User: The target is an OmpA-like domain-containing protein from the Bacteroidota/Chlorobiota group: MPEVCTTASELSPAFFERNSSTLTEEARSSLEENADILSQCPNLSVRIEGYAAPGERNTASLSEDRSEAAADFYQNHGVPVTRTMTGGQGQVEGMTSKKGGTRQYRRADSIPEREGDGM

The starting binder is a nanobody: EVQLVESGGGLVQPGGSLTLSCAASGFTFSRYNLAWYRQAPGKKRELVAGISKTGNTAYMDSVKGRFTISRDNAKNSVYLQMNSLRAEDTAVYYCAALRAVRGGIETYWGQGTLVTVSS

Where does it sit?

Advisor: On the target's strands around Arg47 and Met85, a loop carrying Val81, and a helix bearing acidic Glu64, Glu68 and Asp72. Every structure and binding outcome here is computed rather than measured. Numbering is sequential along each chain, not an antibody scheme.

User: In round one, do glycine 50 to glutamine, arginine 99 to lysine and arginine 102 to aspartate make the binder less sticky?

Advisor: Yes, far less, by prediction. The binder's Arg99 originally pairs with target Glu64, and its Arg102 hydrogen-bonds to target Tyr51. The variant has no reliable placement, leaving the cause unclear.

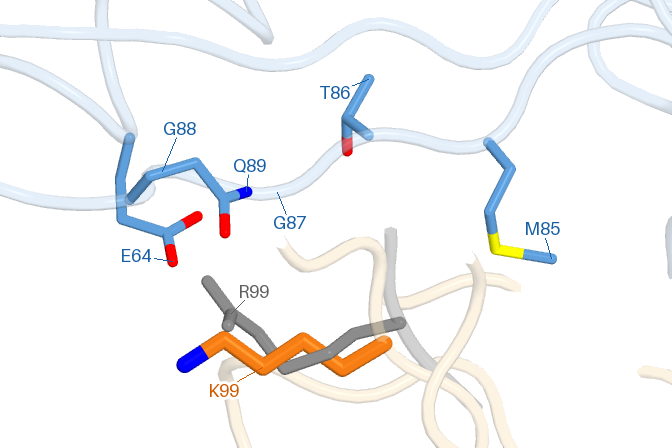
Arginine 99 to lysine, overlaid on the earlier pose near target Glu64, with the old side chain gray, the new orange and target residues blue. Here and below, any dashes link polar atoms that lie close in one sampled model; some don't hold up in repeat predictions, and the text doesn't count them.

User: Would threonine 28 to serine with asparagine 56 to phenylalanine make a stronger or weaker candidate?

Advisor: Weaker, the prediction suggests. In CDR2, position 56 trades packing against target Val81 for Asp72 and Gln75, polar neighbours that may suit phenylalanine poorly. Position 28 makes no lasting contact.

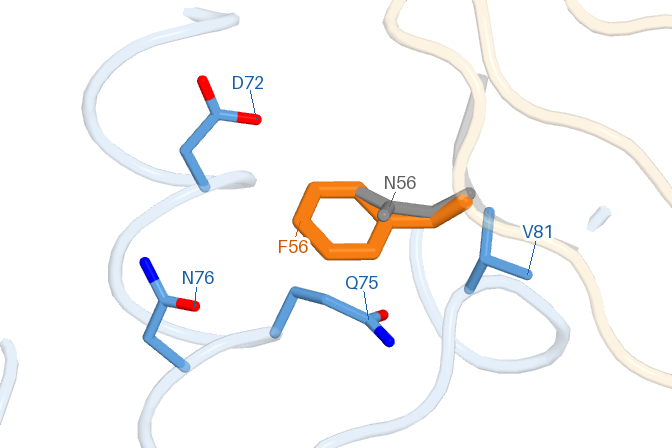
Asparagine 56 to phenylalanine near target Asp72 and Gln75, with the old binder overlaid on the new pose.

User: Is threonine 54 to arginine with leucine 98 to alanine a gain-of-binding variant?

Advisor: Yes, it gains predicted binding and becomes the incumbent, the design to build on. The binder's Thr54 only grazes target Glu68, whereas the longer, positive arginine forms salt bridges with Glu68 and Asp72. Position 98 keeps touching target Met85. Charge pairing plausibly helps, though neither mutation is tested alone.

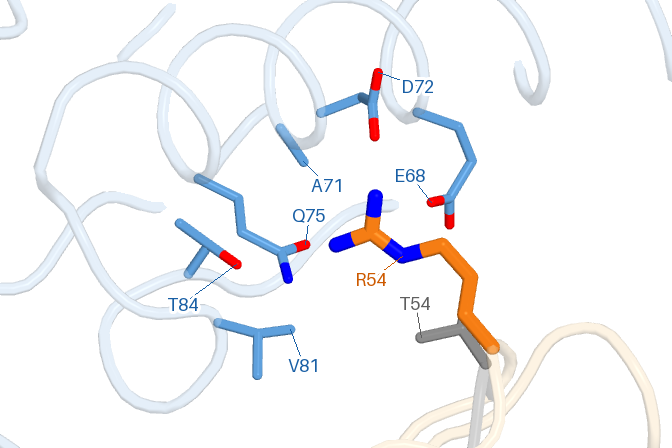
Threonine 54 to arginine near target Glu68 and Asp72.

User: With lysine 53 to histidine and arginine 102 to lysine, is it less sticky?

Advisor: Yes, the modelled loss is large. Mostly neutral histidine gives up lysine's salt bridges to target Glu64 and Glu68. In CDR3, Lys102 loses arginine's contacts with target Tyr51 and Glu93.

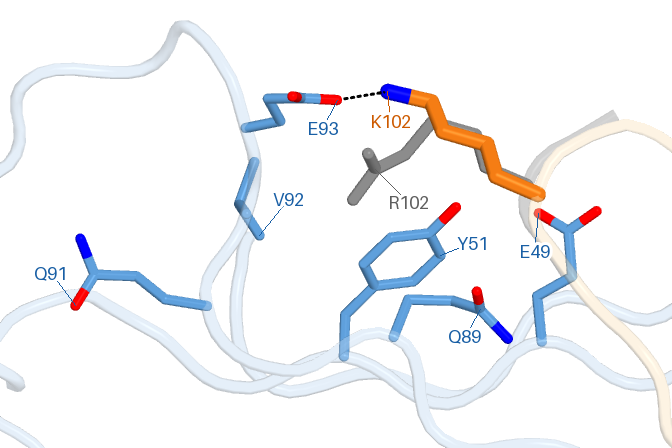
Arginine 102 to lysine near target Tyr51 and Glu93.

User: Stronger or weaker with arginine 31 to methionine and arginine 102 to asparagine?

Advisor: Much weaker, as computed. The incumbent's Arg31 rests against target Glu64, and its Arg102 pairs with target Glu93. Removing two positive charges may matter, but no dependable pose emerges.

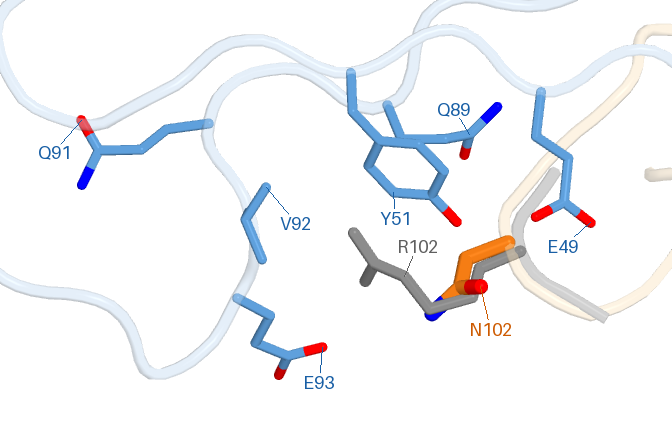
Arginine 102 to asparagine, overlaid on the earlier pose near target Tyr51 and Glu93.

User: Do tyrosine 32 to phenylalanine, asparagine 56 to arginine and valine 101 to isoleucine gain binding?

Advisor: No, predicted binding falls sharply. Of the original three, only Asn56 packs steadily, against target Val81. The variant cannot be placed with confidence, so contacts offer no explanation.

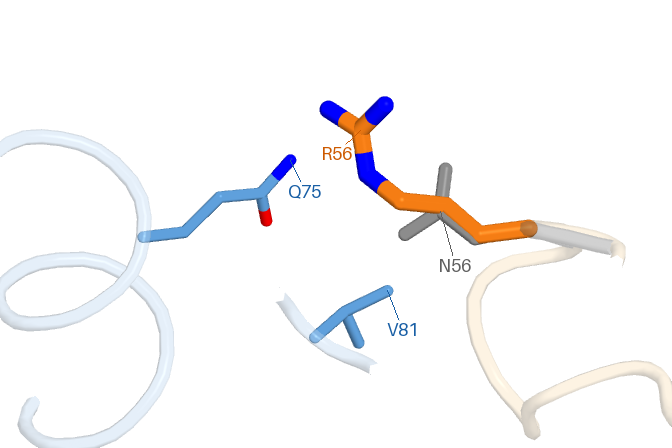
Asparagine 56 to arginine, overlaid on the earlier pose near target Gln75 and Val81.

User: Does asparagine 56 to arginine with alanine 58 to aspartate reduce stickiness?

Advisor: No, it is predicted to be stickier and becomes the incumbent. Arginine pairs with target Asp72, lies against Gln75 and hydrogen-bonds to Asn76. Aspartate turns a glancing contact with target Thr82 into a hydrogen bond. Arginine's effect here apparently depends on the accompanying mutations.

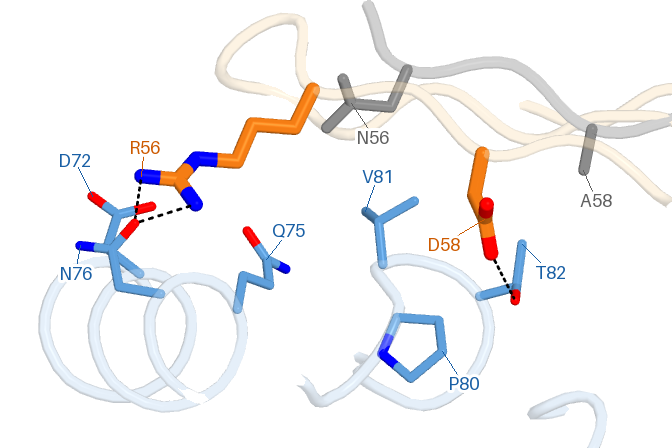
Asparagine 56 to arginine and alanine 58 to aspartate near target Asp72, Asn76 and Thr82.

User: Would threonine 57 to methionine, aspartate 58 to valine and alanine 100 to threonine be stronger or weaker?

Advisor: Far weaker in the prediction, with no trustworthy pose. Valine's side chain cannot hydrogen-bond to target Thr82, and branched threonine may crowd alanine's place against target Arg47, Met85 and Thr86.

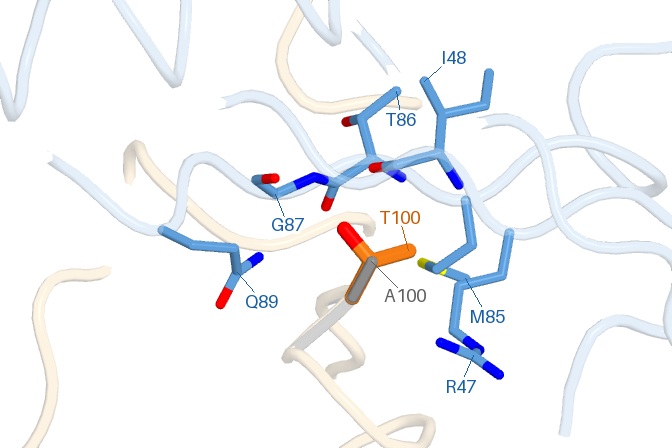
Alanine 100 to threonine, overlaid on the earlier pose near target Arg47, Met85 and Thr86.

User: Should phenylalanine 29 to isoleucine, asparagine 33 to glutamine and threonine 57 to alanine count as a gain?

Advisor: Yes, computed binding improves, making this the incumbent. In CDR1, the longer Gln33 stays against target Met85 and adds hydrogen bonds to the target backbone at Val81 and Thr84. That may outweigh the binder's Arg56 losing its salt bridge. Positions 29 and 57 make little contact but could contribute indirectly.

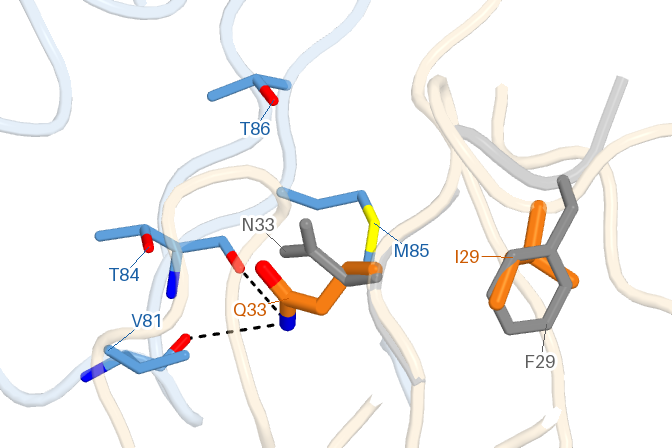
Asparagine 33 to glutamine and phenylalanine 29 to isoleucine, with target Val81, Thr84 and Met85.

User: Is the binder less sticky with alanine 100 to tyrosine and glycine 104 to tryptophan?

Advisor: Yes, far less, as modelled. Tyrosine hydrogen-bonds to target Glu49, but the binder's Gly103 loses its bond there, and tryptophan finds no stable partner. The added bulk may distort CDR3.

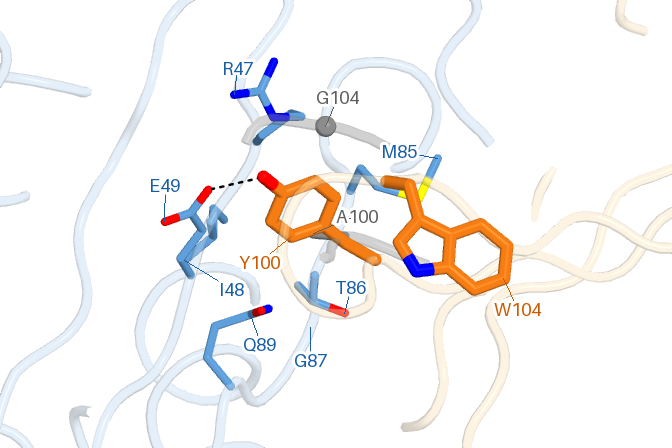
Alanine 100 to tyrosine and glycine 104 to tryptophan, with target Arg47 and Glu49.

User: Stronger or weaker with arginine 56 to tyrosine and alanine 100 to glycine?

Advisor: Much weaker, by prediction. Tyrosine loses arginine's contacts with target Val81 and the Gln75 backbone. Glycine keeps the backbone bond to target Thr86 but loses alanine's packing, suggesting that one methyl group matters.

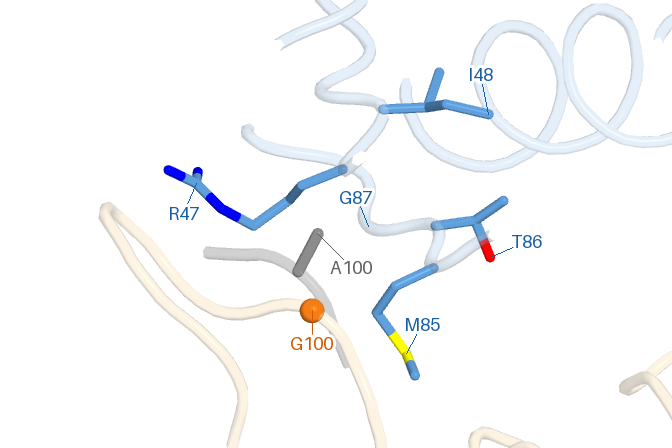
Alanine 100 to glycine near target Arg47, Met85 and Thr86.

User: Is aspartate 58 to methionine with alanine 98 to leucine a gain?

Advisor: No, a large predicted loss. Methionine still packs but lacks the hydrogen bond aspartate now makes to the target's Val81 backbone. Leucine loses alanine's contact with target Met119, and the binder's Arg54 no longer pairs with target Glu68.

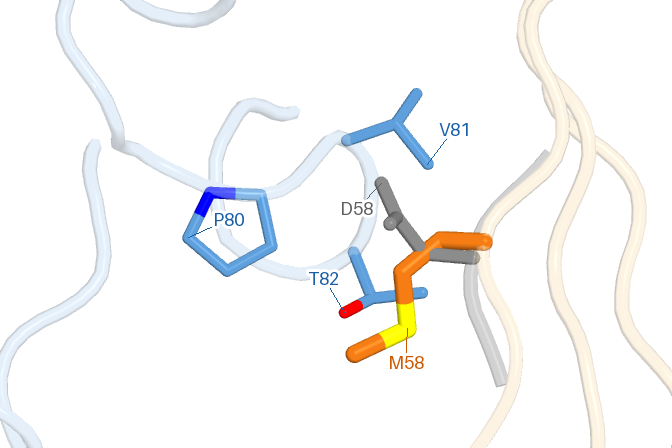
Aspartate 58 to methionine near target Pro80, Val81 and Thr82.

User: Do serine 52 to phenylalanine and aspartate 58 to lysine lower stickiness?

Advisor: Yes, steeply, in the model. Position 52 still meets target Val81, but the charge-reversed position 58 disengages from that loop. The binder's Gln33 and Arg56 also lose hydrogen bonds.

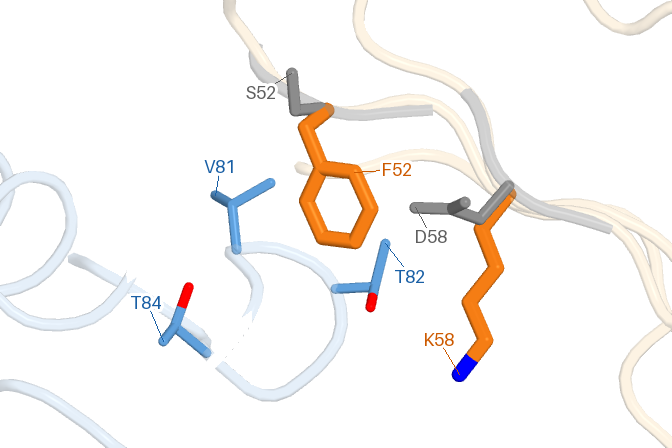
Aspartate 58 to lysine and serine 52 to phenylalanine near target Val81, with the old binder overlaid on the new pose.

User: Would glutamine 33 to valine with arginine 56 to isoleucine be stronger or weaker?

Advisor: Weaker, the prediction indicates. Packing against target Met85 and Val81 survives, but these nonpolar side chains cannot replace the hydrogen bonds, which probably explains the drop.

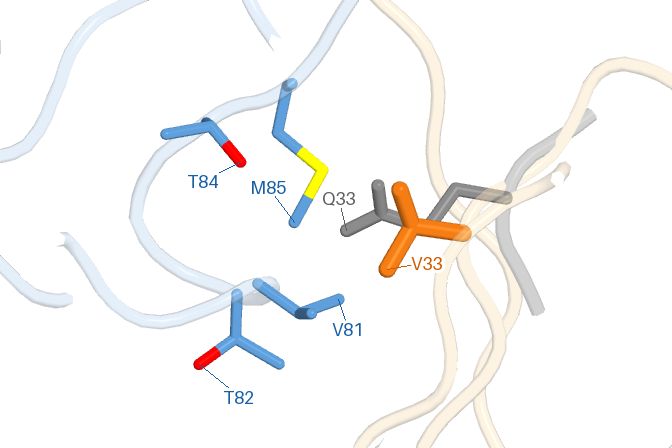
Glutamine 33 to valine near target Val81, Thr84 and Met85.

User: Does arginine 99 to tryptophan with glycine 103 to alanine gain binding?

Advisor: No, computed binding drops greatly. Position 99 now only skims the target with either side chain, while Ala103 loses the backbone bond to target Glu49. That bond may need glycine's flexibility.

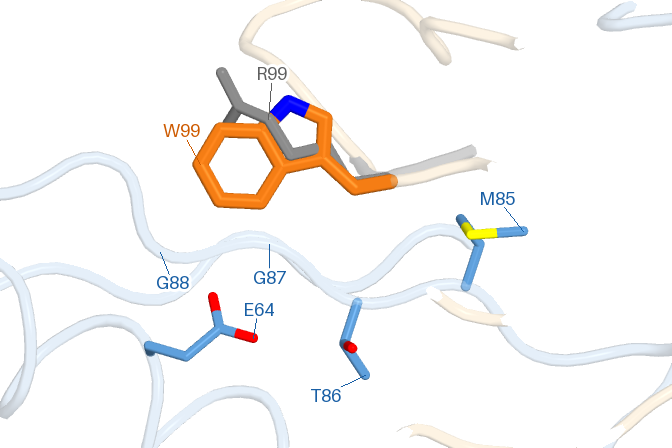
Arginine 99 to tryptophan near target Met85 and Thr86.

User: Is it less sticky with glutamine 33 to asparagine, arginine 54 to glycine and alanine 98 to methionine?

Advisor: Yes, less sticky by prediction. The shorter asparagine misses the target's Val81 backbone, glycine forfeits the salt bridges to target Glu68 and Asp72, and methionine loses contact with target Met119.

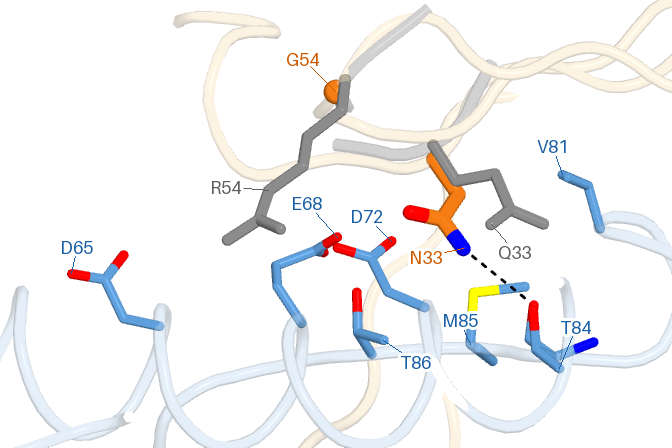
Glutamine 33 to asparagine and arginine 54 to glycine near target Glu68, Asp72 and Val81.

User: Stronger or weaker with arginine 102 to leucine and threonine 107 to isoleucine?

Advisor: Weaker, as modelled. Leucine keeps the backbone bond to target Gln89, and position 107 has no steady partner, so local contacts explain little. Elsewhere, the binder's Ile105 leaves target Arg47, and its Gln33 shifts a bond from target Val81 to Thr86.

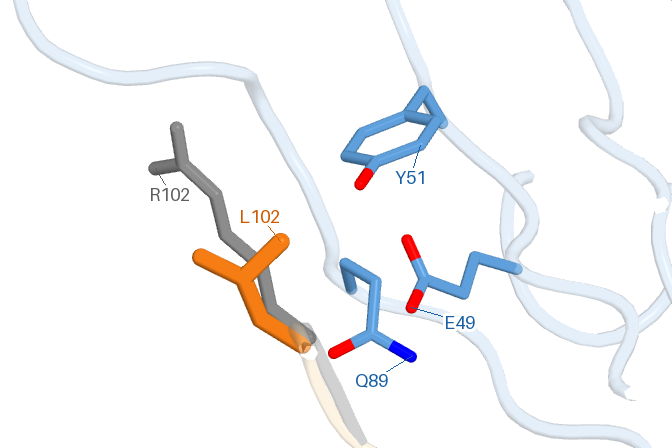
Arginine 102 to leucine near target Tyr51 and Gln89.

User: Which design comes out best?

Advisor: The incumbent from round nine, predicted to bind far better than the start, with a confidently modelled interface. It carries Ile29, Gln33, Arg54, Arg56, Ala57, Asp58 and Ala98: EVQLVESGGGLVQPGGSLTLSCAASGFTISRYQLAWYRQAPGKKRELVAGISKRGRADYMDSVKGRFTISRDNAKNSVYLQMNSLRAEDTAVYYCAAARAVRGGIETYWGQGTLVTVSS

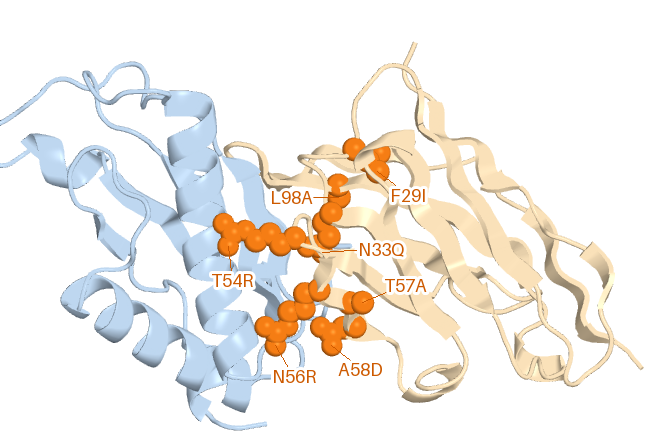
The final complex, with the target pale blue, the binder pale orange and changed side chains as orange spheres.

User: What does this target want from a binder?

Advisor: The predictions favor positive side chains, Lys53 and Arg54, facing the target's acidic helix. They also favor hydrogen bonding with enough reach: the binder's Gln33 to target Val81 and Thr84, its Arg56 to target Gln75 and Asn76, and its Asp58 to the target's Val81 loop. Against the strands they prefer small CDR3 residues, with Ala98 and Ala100 packing and Gly103 bonding through its backbone.

They disfavor stripping those charges, swapping the hydrogen-bonding side chains for greasy ones, resizing the binder's Ala100 or replacing its Arg102. Since every round combines mutations, each single-position preference remains an inference.